The surface covered by this binder lay along the helices of protein gp55 from an Escherichia phage: a long stretch rich in leucine and alanine, interspersed with polar and charged side chains. Against it sat an 88-residue minibinder, which was edited round by round, always from the best design so far, the incumbent. Every structure here came from a model, and every effect on binding was predicted from those structures rather than measured.

The target sequence: FIAGNVWSNRAWEKRWADRDSAESSQKVNAQTAARMIEQGRIIARDEAVKNAKEKAAAARDASARLAGTVSQLQQQARKLATRLDAAKHTADLAAAVRGKTAGANAAVLADMLGSLAAEAKYYAERSDESYRAGMTCQRIYDSVRESNNQSGASQ

The starting binder: QSNLEVLLSIIRQILAKFEDSLDASEVTLNNALANLLDLLKQFLTTLRAARKGEISPETAKAMEEAVIAKIEAEKKKVEKETAEDAAA

Structure prediction before any mutation:
């Protein structure tokens, strides 16, 4: 009786210990998988922030170049308008009408170049807003994580 | 790199040609300025339509490239006409 009881008891205890060990291994594997998923999310977020920052910097640099080019072209167009006005003062009536039209067209060109600069600035500002939105998401994510940690500690 | 930068570069070259040839061809200058304004208006309209989402980015790029091709042709026409005027 005792020997059979002892072997049956040992078999039962081994079965429970094996089950507990298997459950512990599955929990560790699940925690490892969760950490890997979280690391993957962090890497993807960091890459997205880096890409947005690079895009915003490139857009700002492009906008600055365009603003400089537009300013130069506006000066050239206004200079041309002045020279065309001066030239028509030395010509007959038909040439004076043509010079007046060309001078007006050169002035309108300067104004339209300003509109192009405004469109370029709009695109640069949207790229910068995308970067700031990404940084805002980062701060919100970190704040949620800190709140979760504080909640766990308090409760 | 952008189509707007390409456009502005071509406009700069045309304006430089006008400065060099101002007294040689008032008719050429008037016609070229009118054509530049029309092309620039087309380009600006395309940029605004893309901003409003009225056309796809791909359609906008194709329309911008078409305007660039036309303004490049206008540059060549200005160069030819000013050369003919100087020879006369």
């Amino acid at each position: 009786f005792i020997a059979g009881n002892v072997w049956s008891n040992r078999a039962w205890e081994k079965r429970w210990a094996d089950r507990d060990s298997a459950e512990s291994s599955q929990k560790v594997n699940a925690q490892t998988a969760a950490r890997m998923i979280e690391q993957g999310r962090i890497i993807a977020r960091d890459e997205a922030v880096k890409n947005a920052k690079e895009k915003a910097a490139a857009a700002r640099d492009a906008s600055a170049r365009l603003a400089g080019t537009v300013s130069q072209l506006q000066q050239q167009a206004r200079k041309l308008a002045t020279r065309l006005d001066a030239a028509k003062h030395t010509a007959d009536l038909a040439a004076a009408v043509r010079g007046k039209t060309a001078g007006a067209n050169a002035a309108v060109l300067a104004d339209m170049l300003g509109s192009l600069a405004a469109e370029a600035k709009y695109y640069a500002e949207r790229s910068d807003e995308s970067y700031r939105a990404g940084m805002t998401c980062q701060r919100i994510y970190d704040s949620v994580r800190e709140s979760n940690n504080q909640s766990g500690a308090s409760q | 790199q952008s189509n707007l930068e390409v456009l502005l570069s071509i406009i700069r070259q045309i304006l430089a040609k006008f400065e060099d040839s101002l007294d040689a061809s008032e008719v050429t200058l008037n016609n070229a300025l009118a054509n530049l304004l029309d092309l620039l208006k087309q380009f600006l309209t395309t940029l605004r339509a893309a901003r409003k989402g009225e056309i796809s980015p791909e359609t906008a790029k194709a329309m911008e490239e078409a305007v660039i091709a036309k303004i490049e042709a206008e540059k060549k026409k200005v160069e030819k006409e000013t050369a003919e005027d100087a020879a006369a």

## Round 1

We begin with F18L, L37A and L40A. In the binder's first helix, Phe18 rested on the target's Leu80. In the second, Leu37 lay against target residues Asn105, Val108, Leu109 and Met112, and Leu40 against Met112 and Leu116.

With these edits, the binder was predicted to hold the target more firmly, and all three were kept. Leu18 still met the target's Leu80 and added a backbone hydrogen bond to Arg83, while Ala37 retained Val108 and Leu109, and Ala40 retained Met112. Smaller side chains may have let the helices settle together, although no single edit can take the credit.

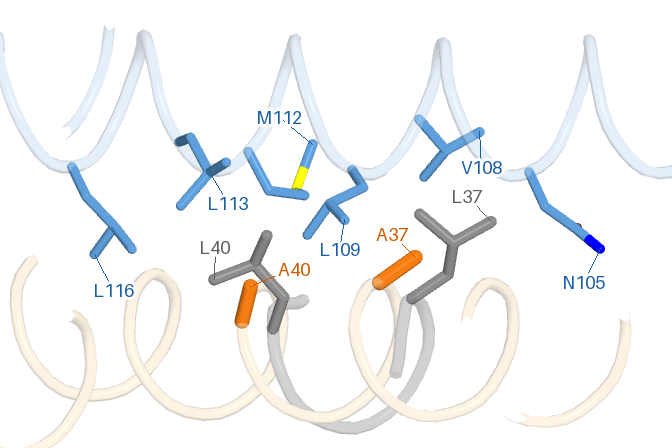
L37A and L40A beside the target's Val108, Leu109, Met112 and Leu116, with old side chains gray, new ones orange and target residues blue. Throughout, dashed lines are the polar contacts of just the one model drawn; the text follows the consensus of the predictions, so the two can differ.

## Round 2

L7F enlarged a first-helix leucine that only grazed the target's Leu116. The modelled interaction was essentially undisturbed, so the incumbent stayed. Phenylalanine also just brushed that residue, suggesting that the extra bulk found little to grip.

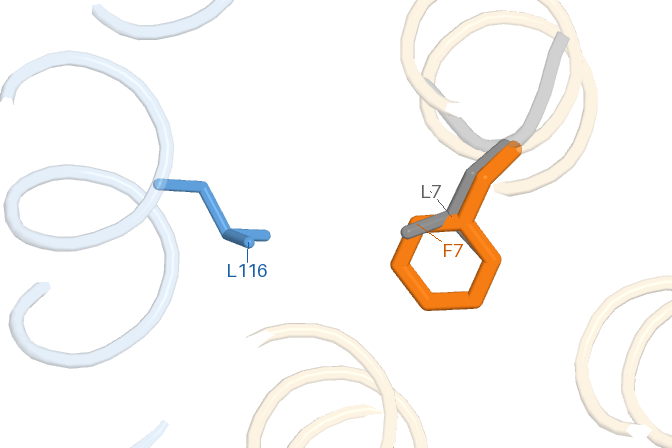
L7F near the target's Leu116.

## Round 3

Early in the second helix, E26P replaced a glutamate that touched the target's Leu84 and formed a salt bridge with its Arg98. The variant was predicted to be a slightly better binder than the incumbent, and took its place. Proline kept the Leu84 contact without the salt bridge. Its ring restricts the backbone, which may have steadied the start of the helix.

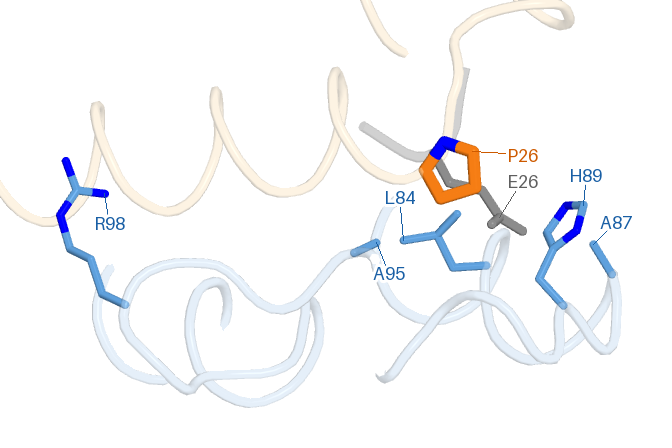
E26P with the target's Leu84, Ala87 and Arg98.

## Round 4

L33M changed a second-helix leucine lying against the target's Ala77 and Ala102. The computed verdict on binding was neutral, and the edit was dropped. Methionine kept the target's Ala77 and reached Ala106 in place of Ala102, apparently an even trade of nonpolar contacts.

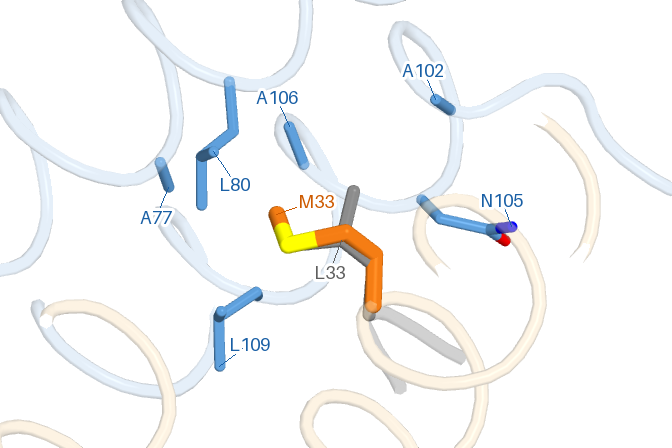
L33M among the target's Ala77, Ala102 and Ala106.

## Round 5

Next door, A34G removed a binder methyl group that touched the target's Val97. With glycine, the binder was expected to hold the target about as firmly, and alanine stayed. Gly34 only skimmed the target's Asn105, so the methyl contact seems to have mattered little.

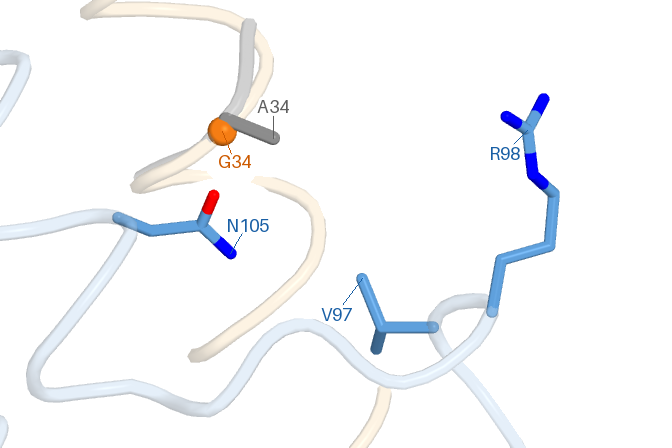
A34G near the target's Val97 and Asn105.

## Round 6

Back in the first helix, I11V shortened an isoleucine resting on the target's Leu73. This left the predicted interaction much as it was, and the incumbent stood. Valine reached the same leucine, probably doing the same job with one carbon fewer.

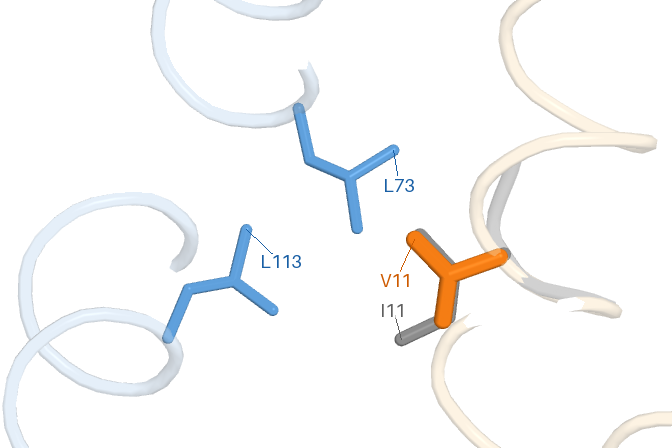
I11V beside the target's Leu73 and Leu113.

## Round 7

Now consider I11L, R12Y and R51A together. The binder's Ile11 and Arg12 both touched the target's Leu73, and Arg12 hydrogen-bonded to its Thr69. Binder Arg51 formed a salt bridge with the target's Glu119 and leaned on Tyr122.

The variant was a worse binder than the incumbent in the prediction, and was set aside. Leu11 and Tyr12 stayed on the target's Leu73, the tyrosine also meeting Gln76, while Ala51 touched Tyr123 and made a backbone hydrogen bond to it. Losing the arginines' polar contacts is a plausible cause, but the edits were not separated.

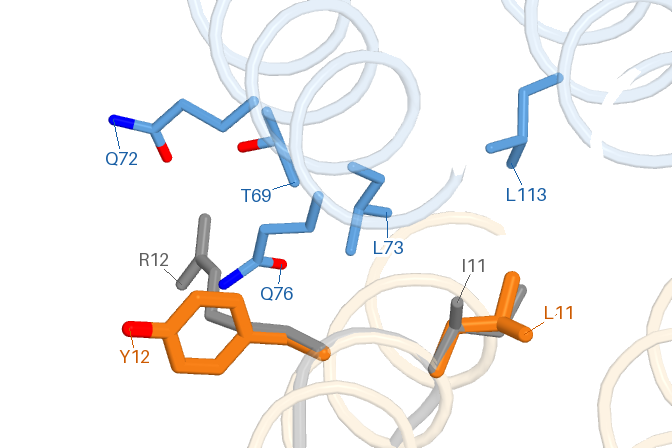
R12Y and I11L with the target's Thr69, Leu73 and Gln76.

## Round 8

L29M, N35Y and R51I all fell in the second helix. Leu29 had touched the target's Leu84, Asn35 had hydrogen-bonded to its Arg98, and Arg51 had engaged its Glu119 and Tyr122.

For predicted binding, the call was strongly unfavorable, and none was kept. The model could not place this binder reliably, so we cannot read its new contacts. Isoleucine cannot form a salt bridge, which may be part of the reason.

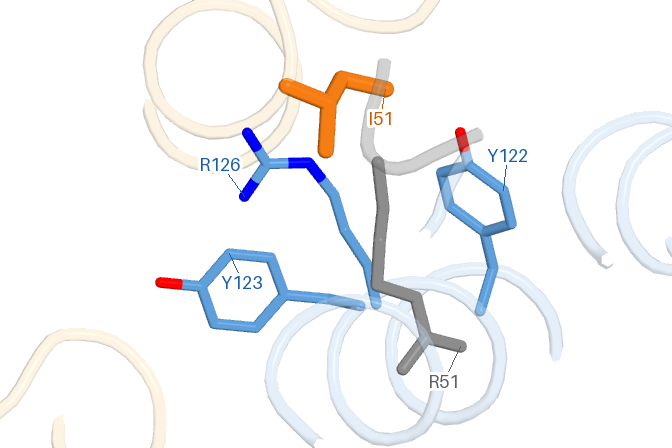
R51I, with the old binder laid onto the new pose, near the target's Tyr122, Tyr123 and Arg126.

## Round 9

A34S added a hydroxyl to the binder alanine that touched the target's Val97. With serine, the binder held the target slightly more firmly in the model, and became the incumbent. Like glycine before it, serine made only glancing contact with the target's Asn105, so the contacts did not explain the gain.

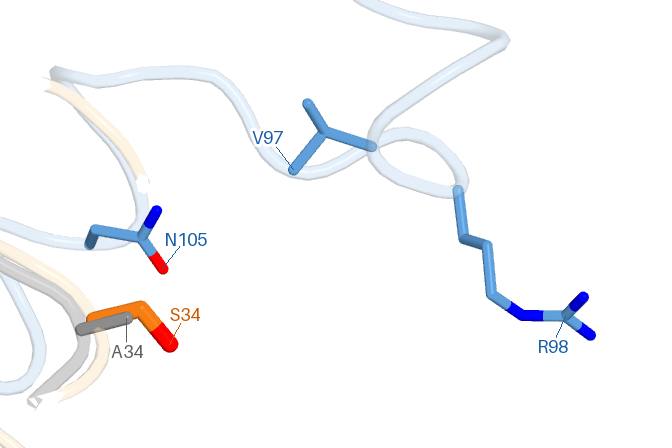
A34S near the target's Val97 and Asn105.

## Round 10

Next came L15V, E19I and K41V. The binder's Leu15 sat on the target's Gln76 and Ala77, Glu19 brushed its Gln76 and Leu80, and Lys41 lay against its Met112.

These edits severely undermined the predicted interaction and were discarded. Val15 met the target's Leu73 and Gln76, Ile19 rested on Gln76 and Leu80 with a backbone hydrogen bond to Arg83, and Val41 kept Met112. Elsewhere, binder Leu8 lost the target's Thr69 and Leu73. All three new side chains branch close to the backbone, which helices tend to disfavor, and together they may have shifted the fit.

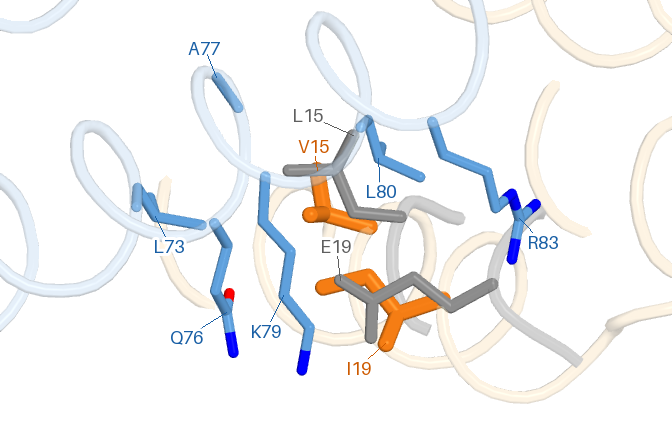
E19I and L15V with the target's Leu73, Gln76, Leu80 and Arg83.

## Round 11

R12K replaced a binder arginine that now hydrogen-bonded to the target's Gln72 and touched its Leu73. The variant was predicted to be about as good a binder as the incumbent, which remained. Lysine kept the leucine contact without the hydrogen bond, suggesting that this bond was dispensable.

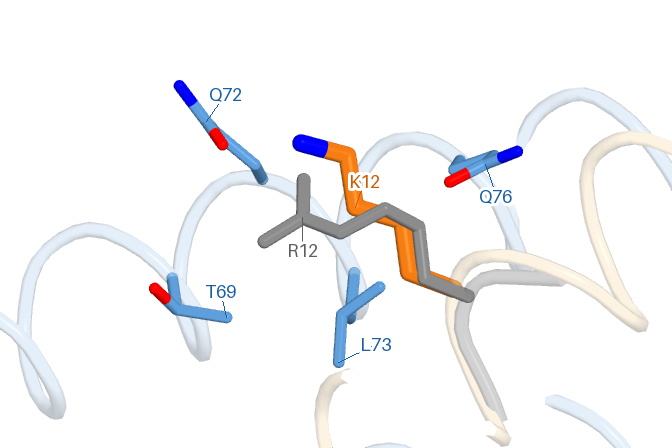
R12K beside the target's Gln72 and Leu73.

## Round 12

E19S shortened the first-helix glutamate that lightly touched the target's Gln76 and Leu80. Its computed effect on binding was unfavorable, so glutamate stayed. Serine hardly reached the target's Leu80 and Arg83, and farther off, binder Asn30 and Leu33 lost the target's Ala102. The local contacts offered no clear explanation.

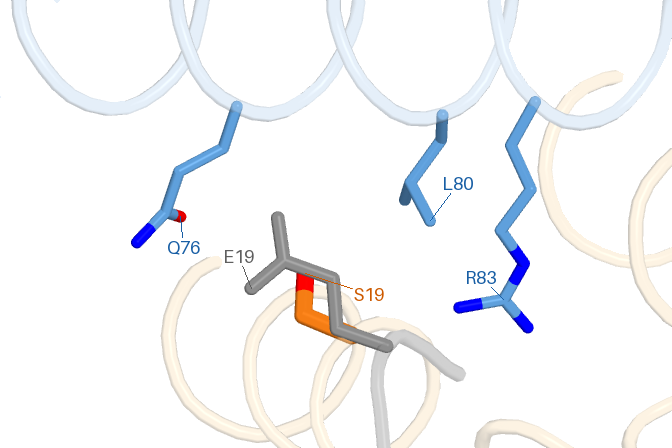
E19S near the target's Gln76, Leu80 and Arg83.

## Round 13

L15M, L33M and F43I exchanged nonpolar residues on the first two helices. Leu15 had touched the target's Gln76 and Ala77, Leu33 its Leu80 and Ala102, and Phe43 its Leu116.

With these edits, the binder was expected to hold the target less firmly, and the incumbent stood. Both methionines spread more widely, each touching the target's Ala77 and Leu80, and Ile43 kept Leu116. Yet binder Leu8 again lost the target's Thr69 and Leu73. Since L33M alone had been neutral earlier, suspicion falls on the other edits or the combination.

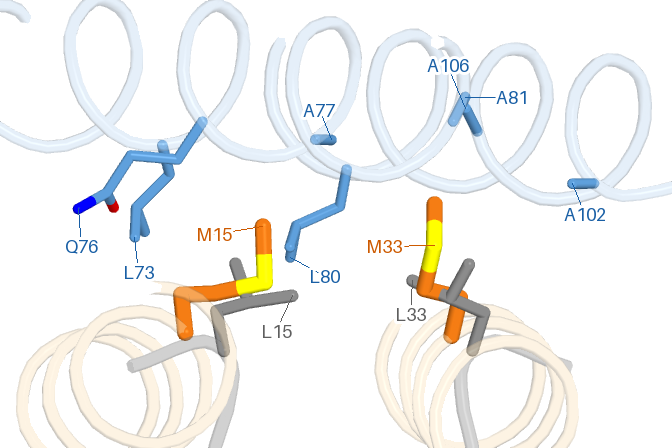
L33M and L15M among the target's Leu73, Ala77, Leu80 and Ala106.

## Round 14

In the second helix, R48K replaced an arginine that formed a salt bridge with the target's Glu119. The edit weakened the modelled interaction and was not kept. Lysine still touched the glutamate, but the bridge was gone. Charge alone was apparently insufficient, perhaps because arginine reaches farther and offers more hydrogen-bond donors.

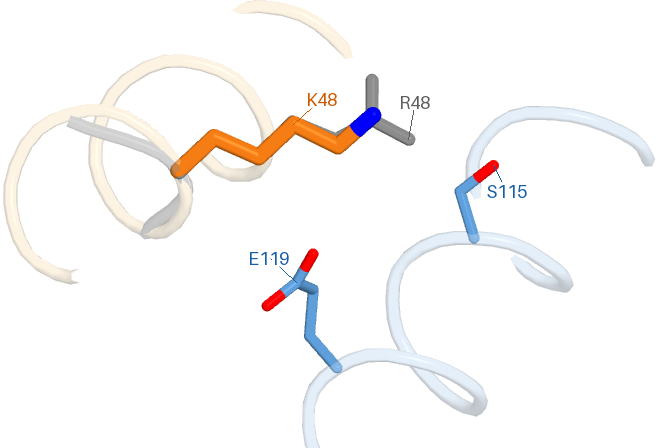
R48K with the target's Ser115 and Glu119.

## Round 15

One helical turn away, L44T changed a binder leucine seated on the target's Ser115 and Leu116. The variant was predicted to bind worse than the incumbent, so leucine remained. Threonine only grazed those residues and the target's Met112; shorter and more polar, it probably left the site underfilled.

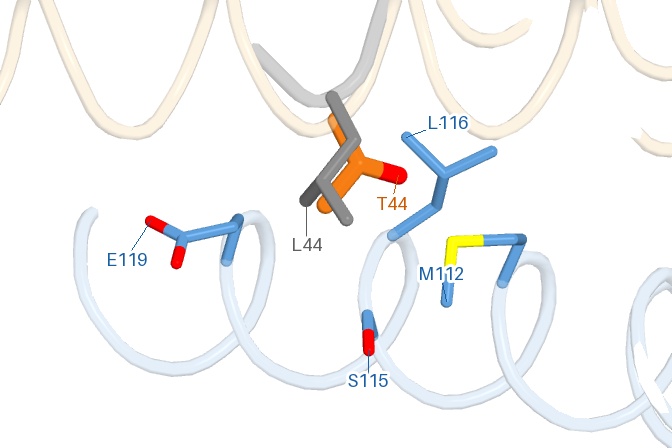
L44T beside the target's Met112, Ser115 and Leu116.

## Round 16

L22P, L29I and S34A spanned the binder's connecting loop and second helix. Leu22 had rested on the target's Arg83 and Leu29 on its Leu84, while Ser34 skimmed its Asn105.

The call on predicted binding was favorable, and all three were adopted. Pro22 and nearby binder Ala24 made backbone hydrogen bonds to the target's Arg83. Ile29 reached the target's Leu80, Arg83 and Leu84, and Ala34 settled against Asn105. A stiffer loop and broader packing may have helped, though each edit's share is unknown.

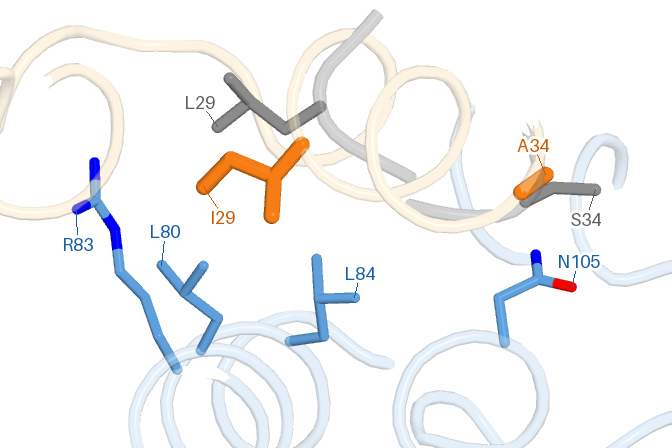
L29I and S34A with the target's Leu80, Arg83, Leu84 and Asn105.

## What the predictions favored

That last variant was the best overall, predicted to bind far better than the start. It carried F18L, L22P, E26P, L29I, L37A and L40A.

Its sequence: QSNLEVLLSIIRQILAKLEDSPDASPVTINNALANLADLAKQFLTTLRAARKGEISPETAKAMEEAVIAKIEAEKKKVEKETAEDAAA

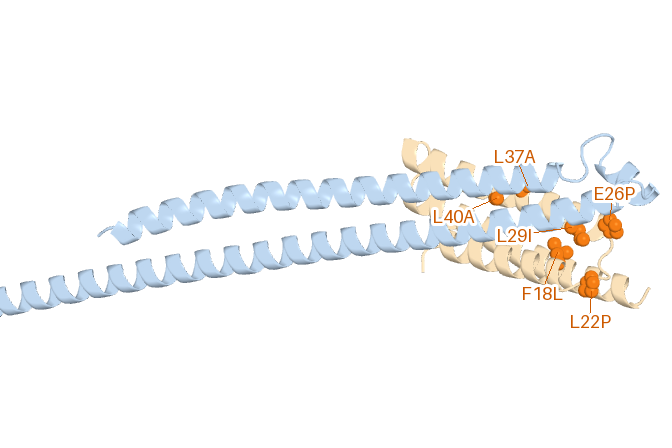
The whole final complex, with the target pale blue, the binder pale orange and side chains that differ from the start as orange spheres.

So what did this target want? The predictions favored a long nonpolar face. Binder Leu4, Leu8, Ile11, Leu15 and Leu18 followed the target from Leu66 to Leu80, with Ile29 and Leu33 also meeting Leu80. Size depended on location: alanines at binder positions 37 and 40 suited the target's Val108, Leu109 and Met112, at least as part of a combined edit, whereas position 44 favored leucine over threonine.

At one end, the favored binder had prolines at 22 and 26, with its loop backbone bonded to the target's Arg83. At the other, binder Glu5 paired with the target's Arg65, and Arg48 and Arg51 with its Glu119. Binder positions 7, 11, 12 and 33 tolerated the modest single edits tried, and 34 accepted several small residues.

The predictions argued against lysine at binder position 48 and serine at 19. Less certainly, because those edits came in groups, they also argued against replacing the binder's Leu15 or Arg51.